Side-chain changes in a nanobody modelled against Pseudomonas Immunity protein 22

An acidic protein surface poses a problem of balance: a binder must accommodate carboxylates and exposed backbone groups while paying for the water it displaces. Here the surface belongs to Immunity protein 22 from Pseudomonas, and the binder is a 115-residue nanobody. All structures and effects described are predictions from modelling, and none has been checked by experiment.

Target sequence: MGLIKSVSIWVANTNWEESTLREVMNPAYSEDGDFLGSEFTNAFSLGFVDDDSIEADKVKLTKSLSEAIDGFSYDVDIFADIKQKNISSPIHEIDTLALVYDYKFSGAPLTNSIRHKQFFFLGNFEYRE

Starting nanobody: EVQLVESGGGLVQTGDSLRLSCAASGSLDNVRNMAWFRQAPGKQRELVARVSRTGRTEYADFAKVRFTISRDTAKQTVYLQMSSLRPEDTAVYYCAVRNLFGTYWGQGTQVTVSS

Modelled complex:
Amino acid sequence: MGLIKSVSIWVANTNWEESTLREVMNPAYSEDGDFLGSEFTNAFSLGFVDDDSIEADKVKLTKSLSEAIDGFSYDVDIFADIKQKNISSPIHEIDTLALVYDYKFSGAPLTNSIRHKQFFFLGNFEYRE
Amino acid sequence: EVQLVESGGGLVQTGDSLRLSCAASGSLDNVRNMAWFRQAPGKQRELVARVSRTGRTEYADFAKVRFTISRDTAKQTVYLQMSSLRPEDTAVYYCAVRNLFGTYWGQGTQVTVSS
């Protein structure tokens, strides 16, 4: 039996190229090696997040949460919990996801703008490792 | 367009180790993850292990202890290190790459584990 953990998920319709998303997600460090955050982590005040705890990618534009989440780590568990909690997307169509694994976001702020595109917090969901 | 070539399969004995390799070529920008699946005769193809762009791994329950997935982004290659092999691990092992446009599959490599 594995451990139950939380993943925090954000959705957006950015119409960005993949390279733009990579810049947004890329953490900065000081000359002394201190974590300065990424545009994404700073927009939601996440603090330090280990690089290997984040999955963020462009997806084919879709109205469907199941289609959007398909292919991300623990996608089966995540979608089952989305259905259990009866969560619907806060936006009509999704082309961008960011997932922070082993993390439970406070929910504040619910939305923020990054390079003039709104990212929306979808929720915290459980998965089993 | 992504092309995948698996190698490293073969006939081994129970308890042996084996390392599978998958060389990826083509349009490898925007790869979300790389993975290994397997399909035994008469069974559905099942996930063995997956590794994200940033190195995050996911394993099937049967693989958690005995198998390790790793990725060499410089060589565009994904590996599956298999140890303590058992006859029930006998299957065709498939490499997969997921990007924005979908999932691409290799031709598969046969792994046969004898008692």
């Amino acid at each position: 039996m594995g451990l139950i953990k939380s993943v925090s998920i954000w959705v957006a319709n950015t119409n960005w190229e993949e390279s733009t998303l990579r810049e947004v997600m890329n953490p900065a460090y000081s000359e002394d090696g201190d974590f300065l955050g990424s545009e994404f982590t700073n927009a939601f005040s996440l603090g330090f997040v280990d690089d290997d705890s984040i999955e963020a990618d462009k997806v084919k534009l879709t109205k469907s949460l199941s289609e959007a989440i398909d292919g991300f780590s623990y996608d089966v568990d995540i979608f089952a919990d989305i259905k259990q909690k009866n969560i619907s997307s806060p936006i009509h169509e999704i082309d961008t996801l960011a997932l922070v694994y082993d993390y439970k976001f406070s929910g504040a702020p619910l939305t923020n703008s990054i390079r003039h595109k709104q990212f929306f917090f979808l929720g915290n969901f459980e998965y089993r490792e | 367009e992504v092309q995948l070539v698996e190698s490293g399969g073969g006939l081994v004995q129970t308890g042996d180790s084996l390392r599978l390799s998958c060389a990826a070529s083509g349009s490898l920008d925007n790869v979300r993850n790389m993975a290994w699946f397997r399909q035994a005769p008469g069974k559905q193809r099942e996930l063995v292990a997956r590794v994200s762009r940033t190195g995050r791994t996911e394993y099937a329950d049967f693989a958690k202890v005995r198998f390790t997935i790793s990725r060499d982004t410089a060589k565009q290659t994904v590996y599956l290190q298999m140890s303590s092999l058992r006859p029930e691990d006998t299957a065709v092992y498939y490499c997969a790459v997921r990007n924005l446009f979908g999932t691409y599959w290799g031709q598969g490599t046969q792994v046969t584990v004898s008692s």

Residues are numbered sequentially along each chain, without an antibody numbering scheme. Mutations are always in the nanobody. Each variant is built from and compared with the template, the best design so far, which is initially the starting sequence.

With R53H/R56Y/E58L, all in CDR2, predicted affinity falls sharply. In the template, R53 forms salt bridges with target E18 and D57. R56 pairs with target E129, rests against Y101 and hydrogen-bonds to Y127 and the D52 backbone, while E58 lies along target S73 and Y74, bonding to the latter's backbone. The variant cannot be placed reliably, but losing both arginines plausibly leaves the target's acids without partners.

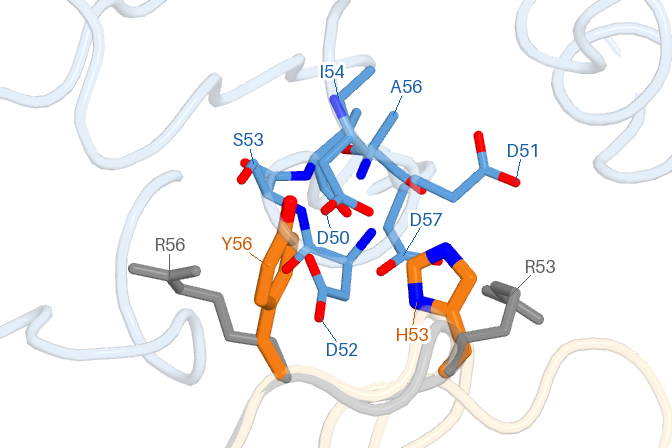
R56Y and R53H overlaid on the template pose near target D51, D52 and D57, with old side chains gray, new ones orange and target residues blue. Dashes in these pictures mark polar contacts in a single prediction; some don't hold up in repeat predictions, and the text doesn't count them.

S52T/E58D is computed to be unfavorable. Nanobody S52 sits against target E55, where threonine adds a methyl branch, and aspartate shortens the reach of residue 58 toward target Y74. Crowding or lost reach could be responsible, though the binding geometry is too uncertain to say.

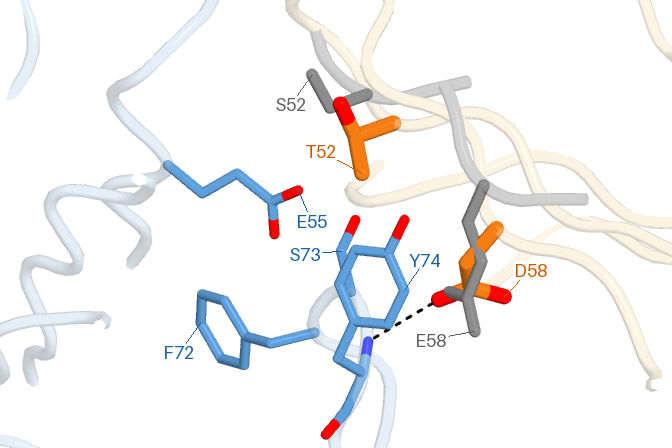
E58D and S52T beside target E55, S73 and Y74.

R32K/E58I is expected to hurt binding. R32, in CDR1, lies against target D57 and F72 and hydrogen-bonds to the backbone of K58 and D70. Lysine keeps the charge without the flat guanidinium group, and isoleucine at 58 has no side-chain hydrogen-bonding capacity. No dependable model of the complex emerges to separate these effects.

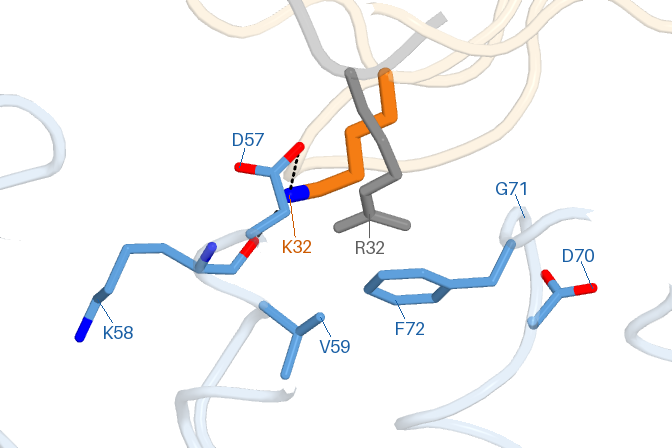
R32K among target D57, K58, D70 and F72.

Predicted affinity falls for R53W/L100A, whose placement is unresolved. Tryptophan cannot reproduce the salt bridges from R53 to target E18 and D57. In CDR3, alanine offers much less surface than the leucine that covers target K58, V59 and K60. Both ionic and nonpolar contact may therefore be lost.

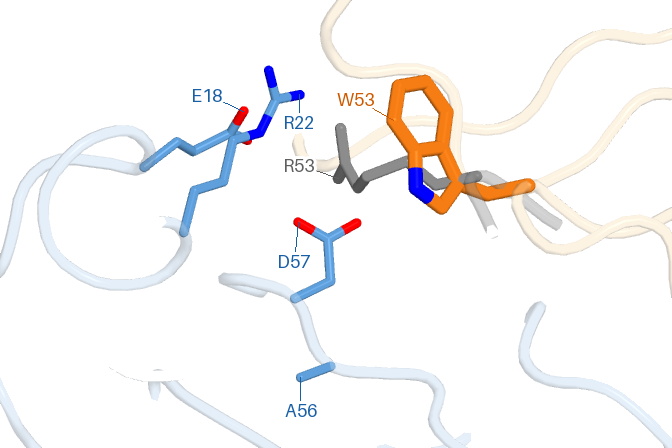
R53W near target E18, R22 and D57.

The pair D29L/R53P is computed to be strongly unfavorable. D29, in CDR1, only grazes target R22, so the proline is the likelier cause: it removes the R53 salt bridges and constrains the CDR2 backbone. This remains an inference, since no trustworthy pose is found.

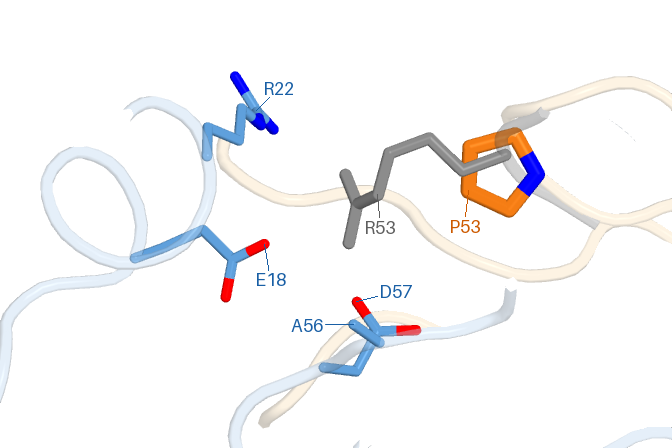
R53P overlaid on the template pose near target E18, R22 and D57.

For S52K/R98M, predicted affinity drops steeply. R98, in CDR3, engages target D70 through a salt bridge and a backbone hydrogen bond, which the methionine side chain cannot replace. Lysine at 52 might seem a natural partner for target E55, but may be too long for the space serine occupies. Its actual position is undetermined.

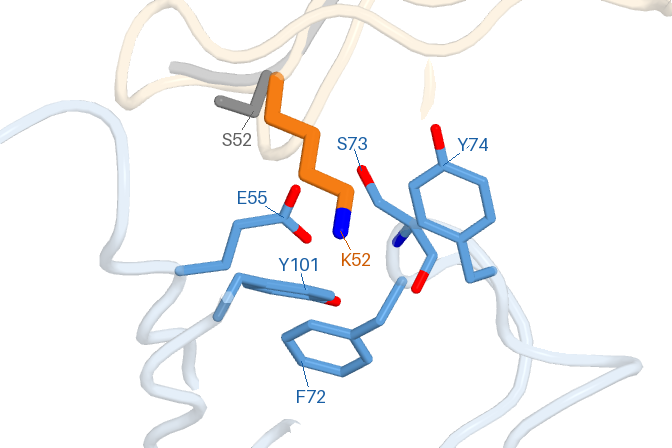
S52K overlaid on the template pose near target E55, F72 and S73.

T57V/R98G/L100E is expected to hurt considerably, and yields no settled binding mode. T57, in CDR2, makes only marginal contact with target Y74. Glycine strips away the side chain that holds target D70, and glutamate puts a charge where leucine meets target K58 to K60. The nearby lysines might attract it, but any such benefit appears insufficient.

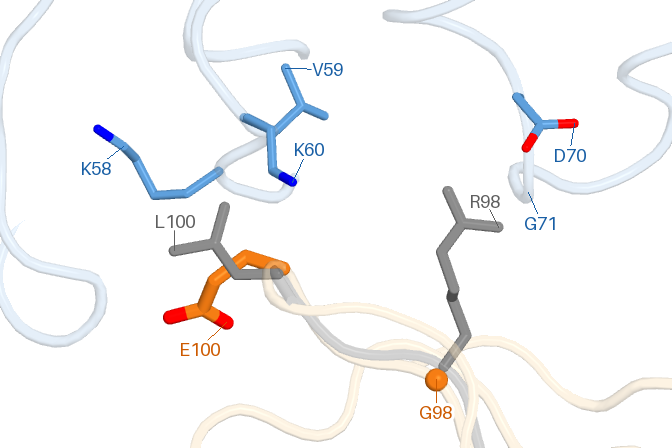
L100E and R98G overlaid on the template pose near target K58, V59, K60 and D70.

With T54S/L100Y, predicted affinity rises. T54, in CDR2, hydrogen-bonds to the backbone of target D51 and I54, whereas serine merely brushes that segment. Y100 covers the same target K58, V59 and K60 as leucine did. Its broad ring may suit the valine and the hydrocarbon stems of the lysines, although neither mutation is tested alone. This variant becomes the template.

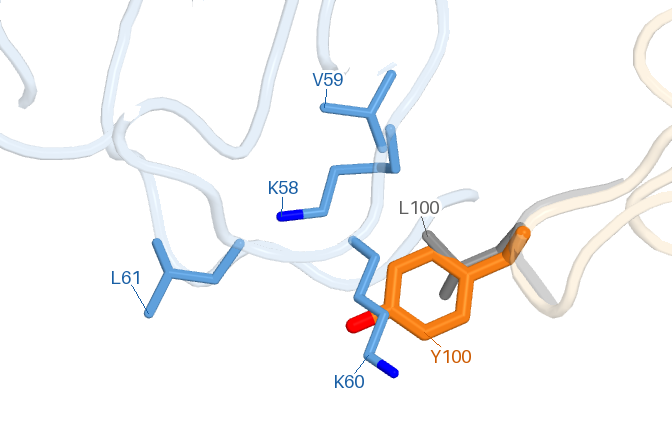
L100Y against target K58, V59 and K60.

R32I/S52A/N99D is computed to be highly unfavorable. In the current template, R32 forms a salt bridge with target D57 and bonds to the K58 backbone, and isoleucine can do neither. Alanine removes the hydroxyl beside target E55. N99, in CDR3, has no persistent target contact, but aspartate adds negative charge near an acidic surface. The variant's orientation is uncertain, and the template is retained.

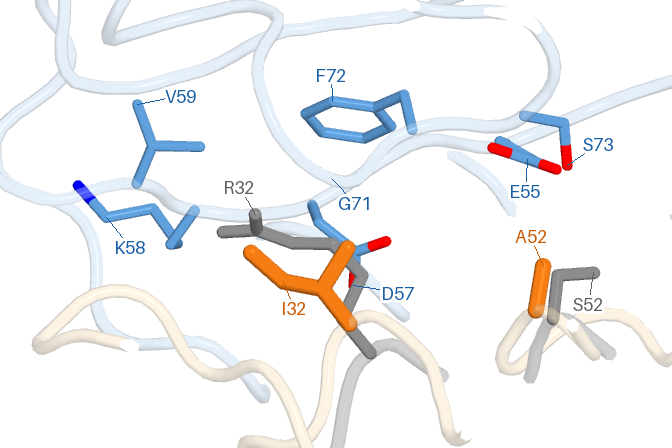
R32I and S52A near target E55, D57 and F72.

R32I/N33S/S52A raises predicted affinity substantially. I32 keeps the contact with target D57 and F72 while giving up the arginine's polar bonds. S33 preserves the hydrogen bond that asparagine made to the target G71 backbone, and A52 still rests on target E55. Elsewhere, R98 loses its salt bridge with target D70 but gains contact with G71 and a hydrogen bond to the E67 backbone. Y100 gains a backbone-to-backbone bond with target K60, and E58 loses contact with target S73.

Smaller side chains may let CDR3 settle more closely on the target. Since R32I and S52A also occur in the preceding variant, the contrast points to a cost of N99D, a benefit of N33S, or both. All three mutations are carried into the new template.

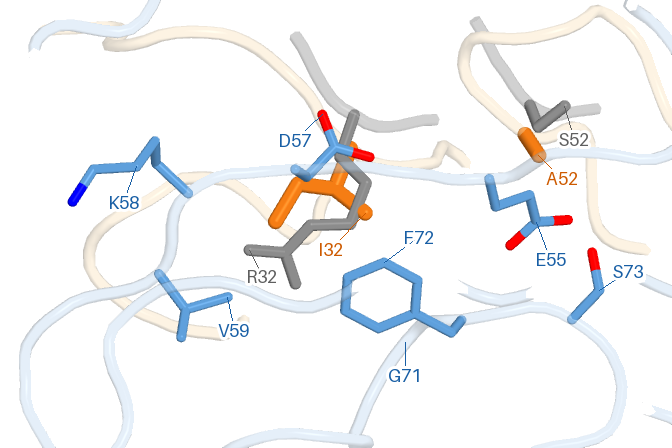
R32I and S52A with target E55, D57, G71 and F72.

The double reversion I32R/Y100L lowers predicted affinity markedly. R32 regains hydrogen bonds to the backbone of target K58 and D70, and R98 regains its D70 salt bridge. However, L100 retains only target K58 and V59, losing K60 and the backbone bond to it. S33 also loses its bond to target G71, and R98 its contacts with E67 and G71. Close backbone fit thus seems to matter more than the restored polar interactions.

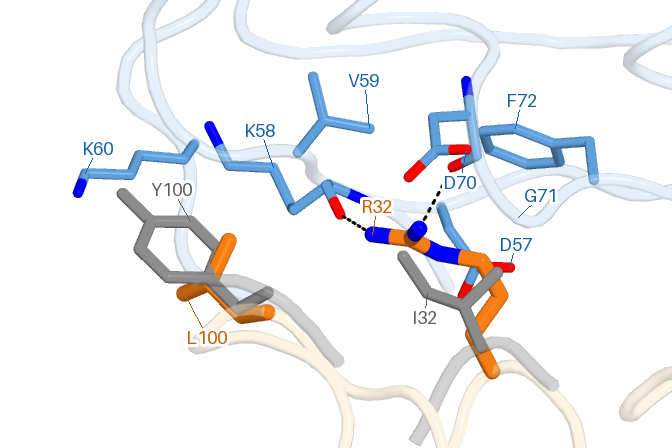
I32R and Y100L near target D57, K58, K60, D70 and F72.

R56K/E58D is expected to hurt binding badly. K56 touches target S73, Y74 and Y101 but lacks the arginine's salt bridge with E129. D58 keeps the contact and backbone bond with target Y74 and no longer sits close to the like charge of D75, while R98 recovers its salt bridge with target D70. Loss of the E129 pairing is the most evident explanation, although the aspartate may contribute.

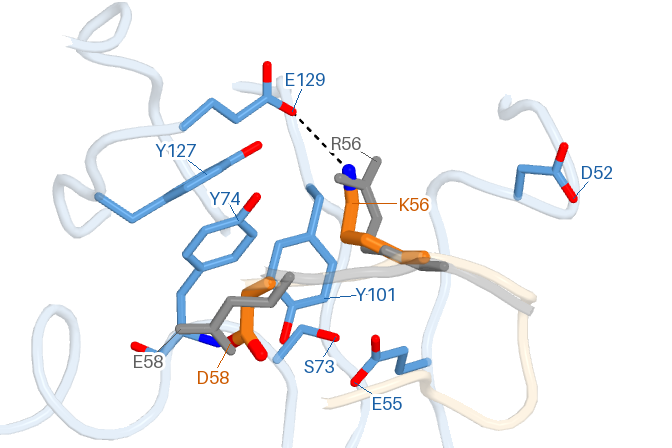
R56K and E58D near target Y74, Y101 and E129.

A large fall in predicted affinity follows E58F/F101W. Phenylalanine is bulky and cannot form the glutamate's hydrogen bond to the target Y74 backbone. Nanobody F101, in CDR3, only skims target K60, and tryptophan enlarges it further. Either ring could disturb the fit, but the complex is not modelled with enough certainty to tell.

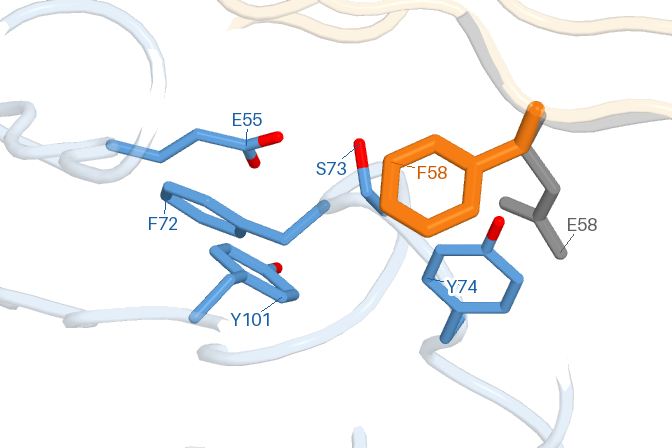
E58F overlaid on the template pose near target S73, Y74 and Y101.

S54L/F101L is computed to be unfavorable. Both positions remain peripheral, with 54 near target D51, D52 and I54 and 101 near target K60, so their own contacts explain little. The effect may be indirect: R98 loses its bond to the target E67 backbone and its close fit against D70, despite regaining the salt bridge, and Y100 loses its packing with target K60. New contacts from R53 to target R22 and from R56 to target S73 apparently do not compensate.

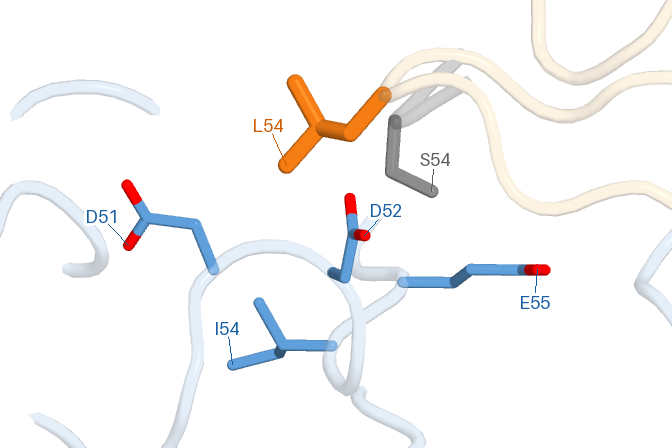
S54L beside target D51, D52, I54 and E55.

With I32R/Y100E, predicted affinity falls by a wide margin, and no credible pose is obtained. Arginine replaces the compact isoleucine against target D57 and F72, and glutamate removes the ring covering target K58 to K60. As with the earlier L100E, an acid facing these lysines does not rescue the variant, though it is never tested alone.

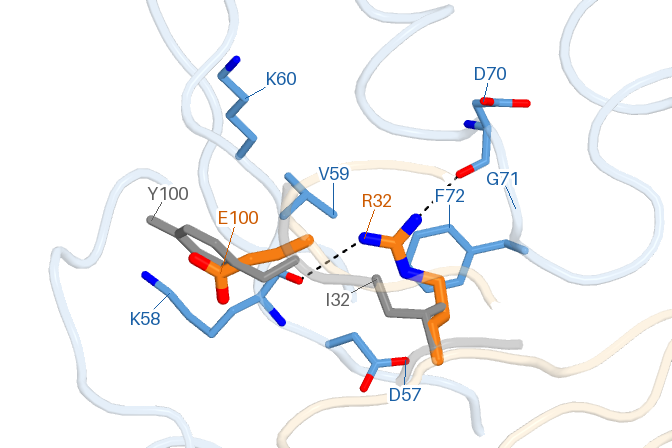
I32R and Y100E near target D57, K58, K60 and F72.

The best design overall carries R32I/N33S/S52A/T54S/L100Y. Its predicted affinity is far above that of the starting nanobody, and its interface is modelled with confidence.

Final nanobody: EVQLVESGGGLVQTGDSLRLSCAASGSLDNVISMAWFRQAPGKQRELVARVARSGRTEYADFAKVRFTISRDTAKQTVYLQMSSLRPEDTAVYYCAVRNYFGTYWGQGTQVTVSS

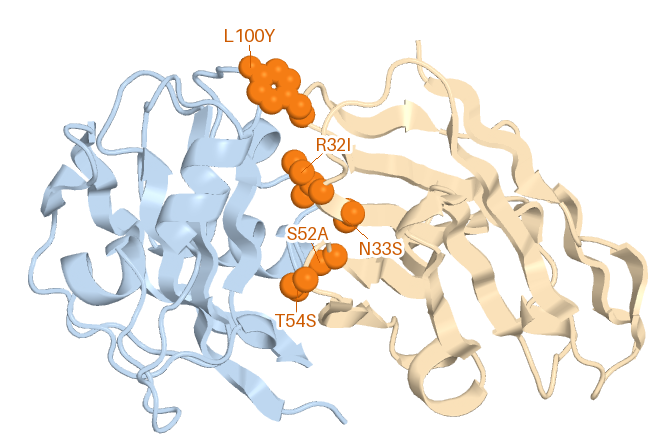
The final complex, with the target pale blue, the nanobody pale orange and side chains that differ from the start as orange spheres.

The predictions favor a binder that pairs selected target acids with arginines and fits closely against the backbone between them. Nanobody R50 pairs with target D75 and bonds to the F72 backbone, R53 pairs with E18 and D57, and R56 with E129. R98 hydrogen-bonds to the backbone of target E67 and D70, and its salt bridge appears dispensable. Glutamate at 58 holds the target Y74 backbone. N30, K64 and T103, never varied, add contacts with target E18, E129 and D70, respectively.

Around these anchors, the favored combination has isoleucine at 32 against target D57 and F72, serine at 33 bonding to G71, small residues at 52 and 54, and tyrosine at 100 across target K58 to K60. The computed results argue against replacing the arginines at 53, 56 and 98 or the glutamate at 58, enlarging 52, and placing acids at 99 or 100. Because every variant combines mutations, these preferences are firmer as a set than at any single position.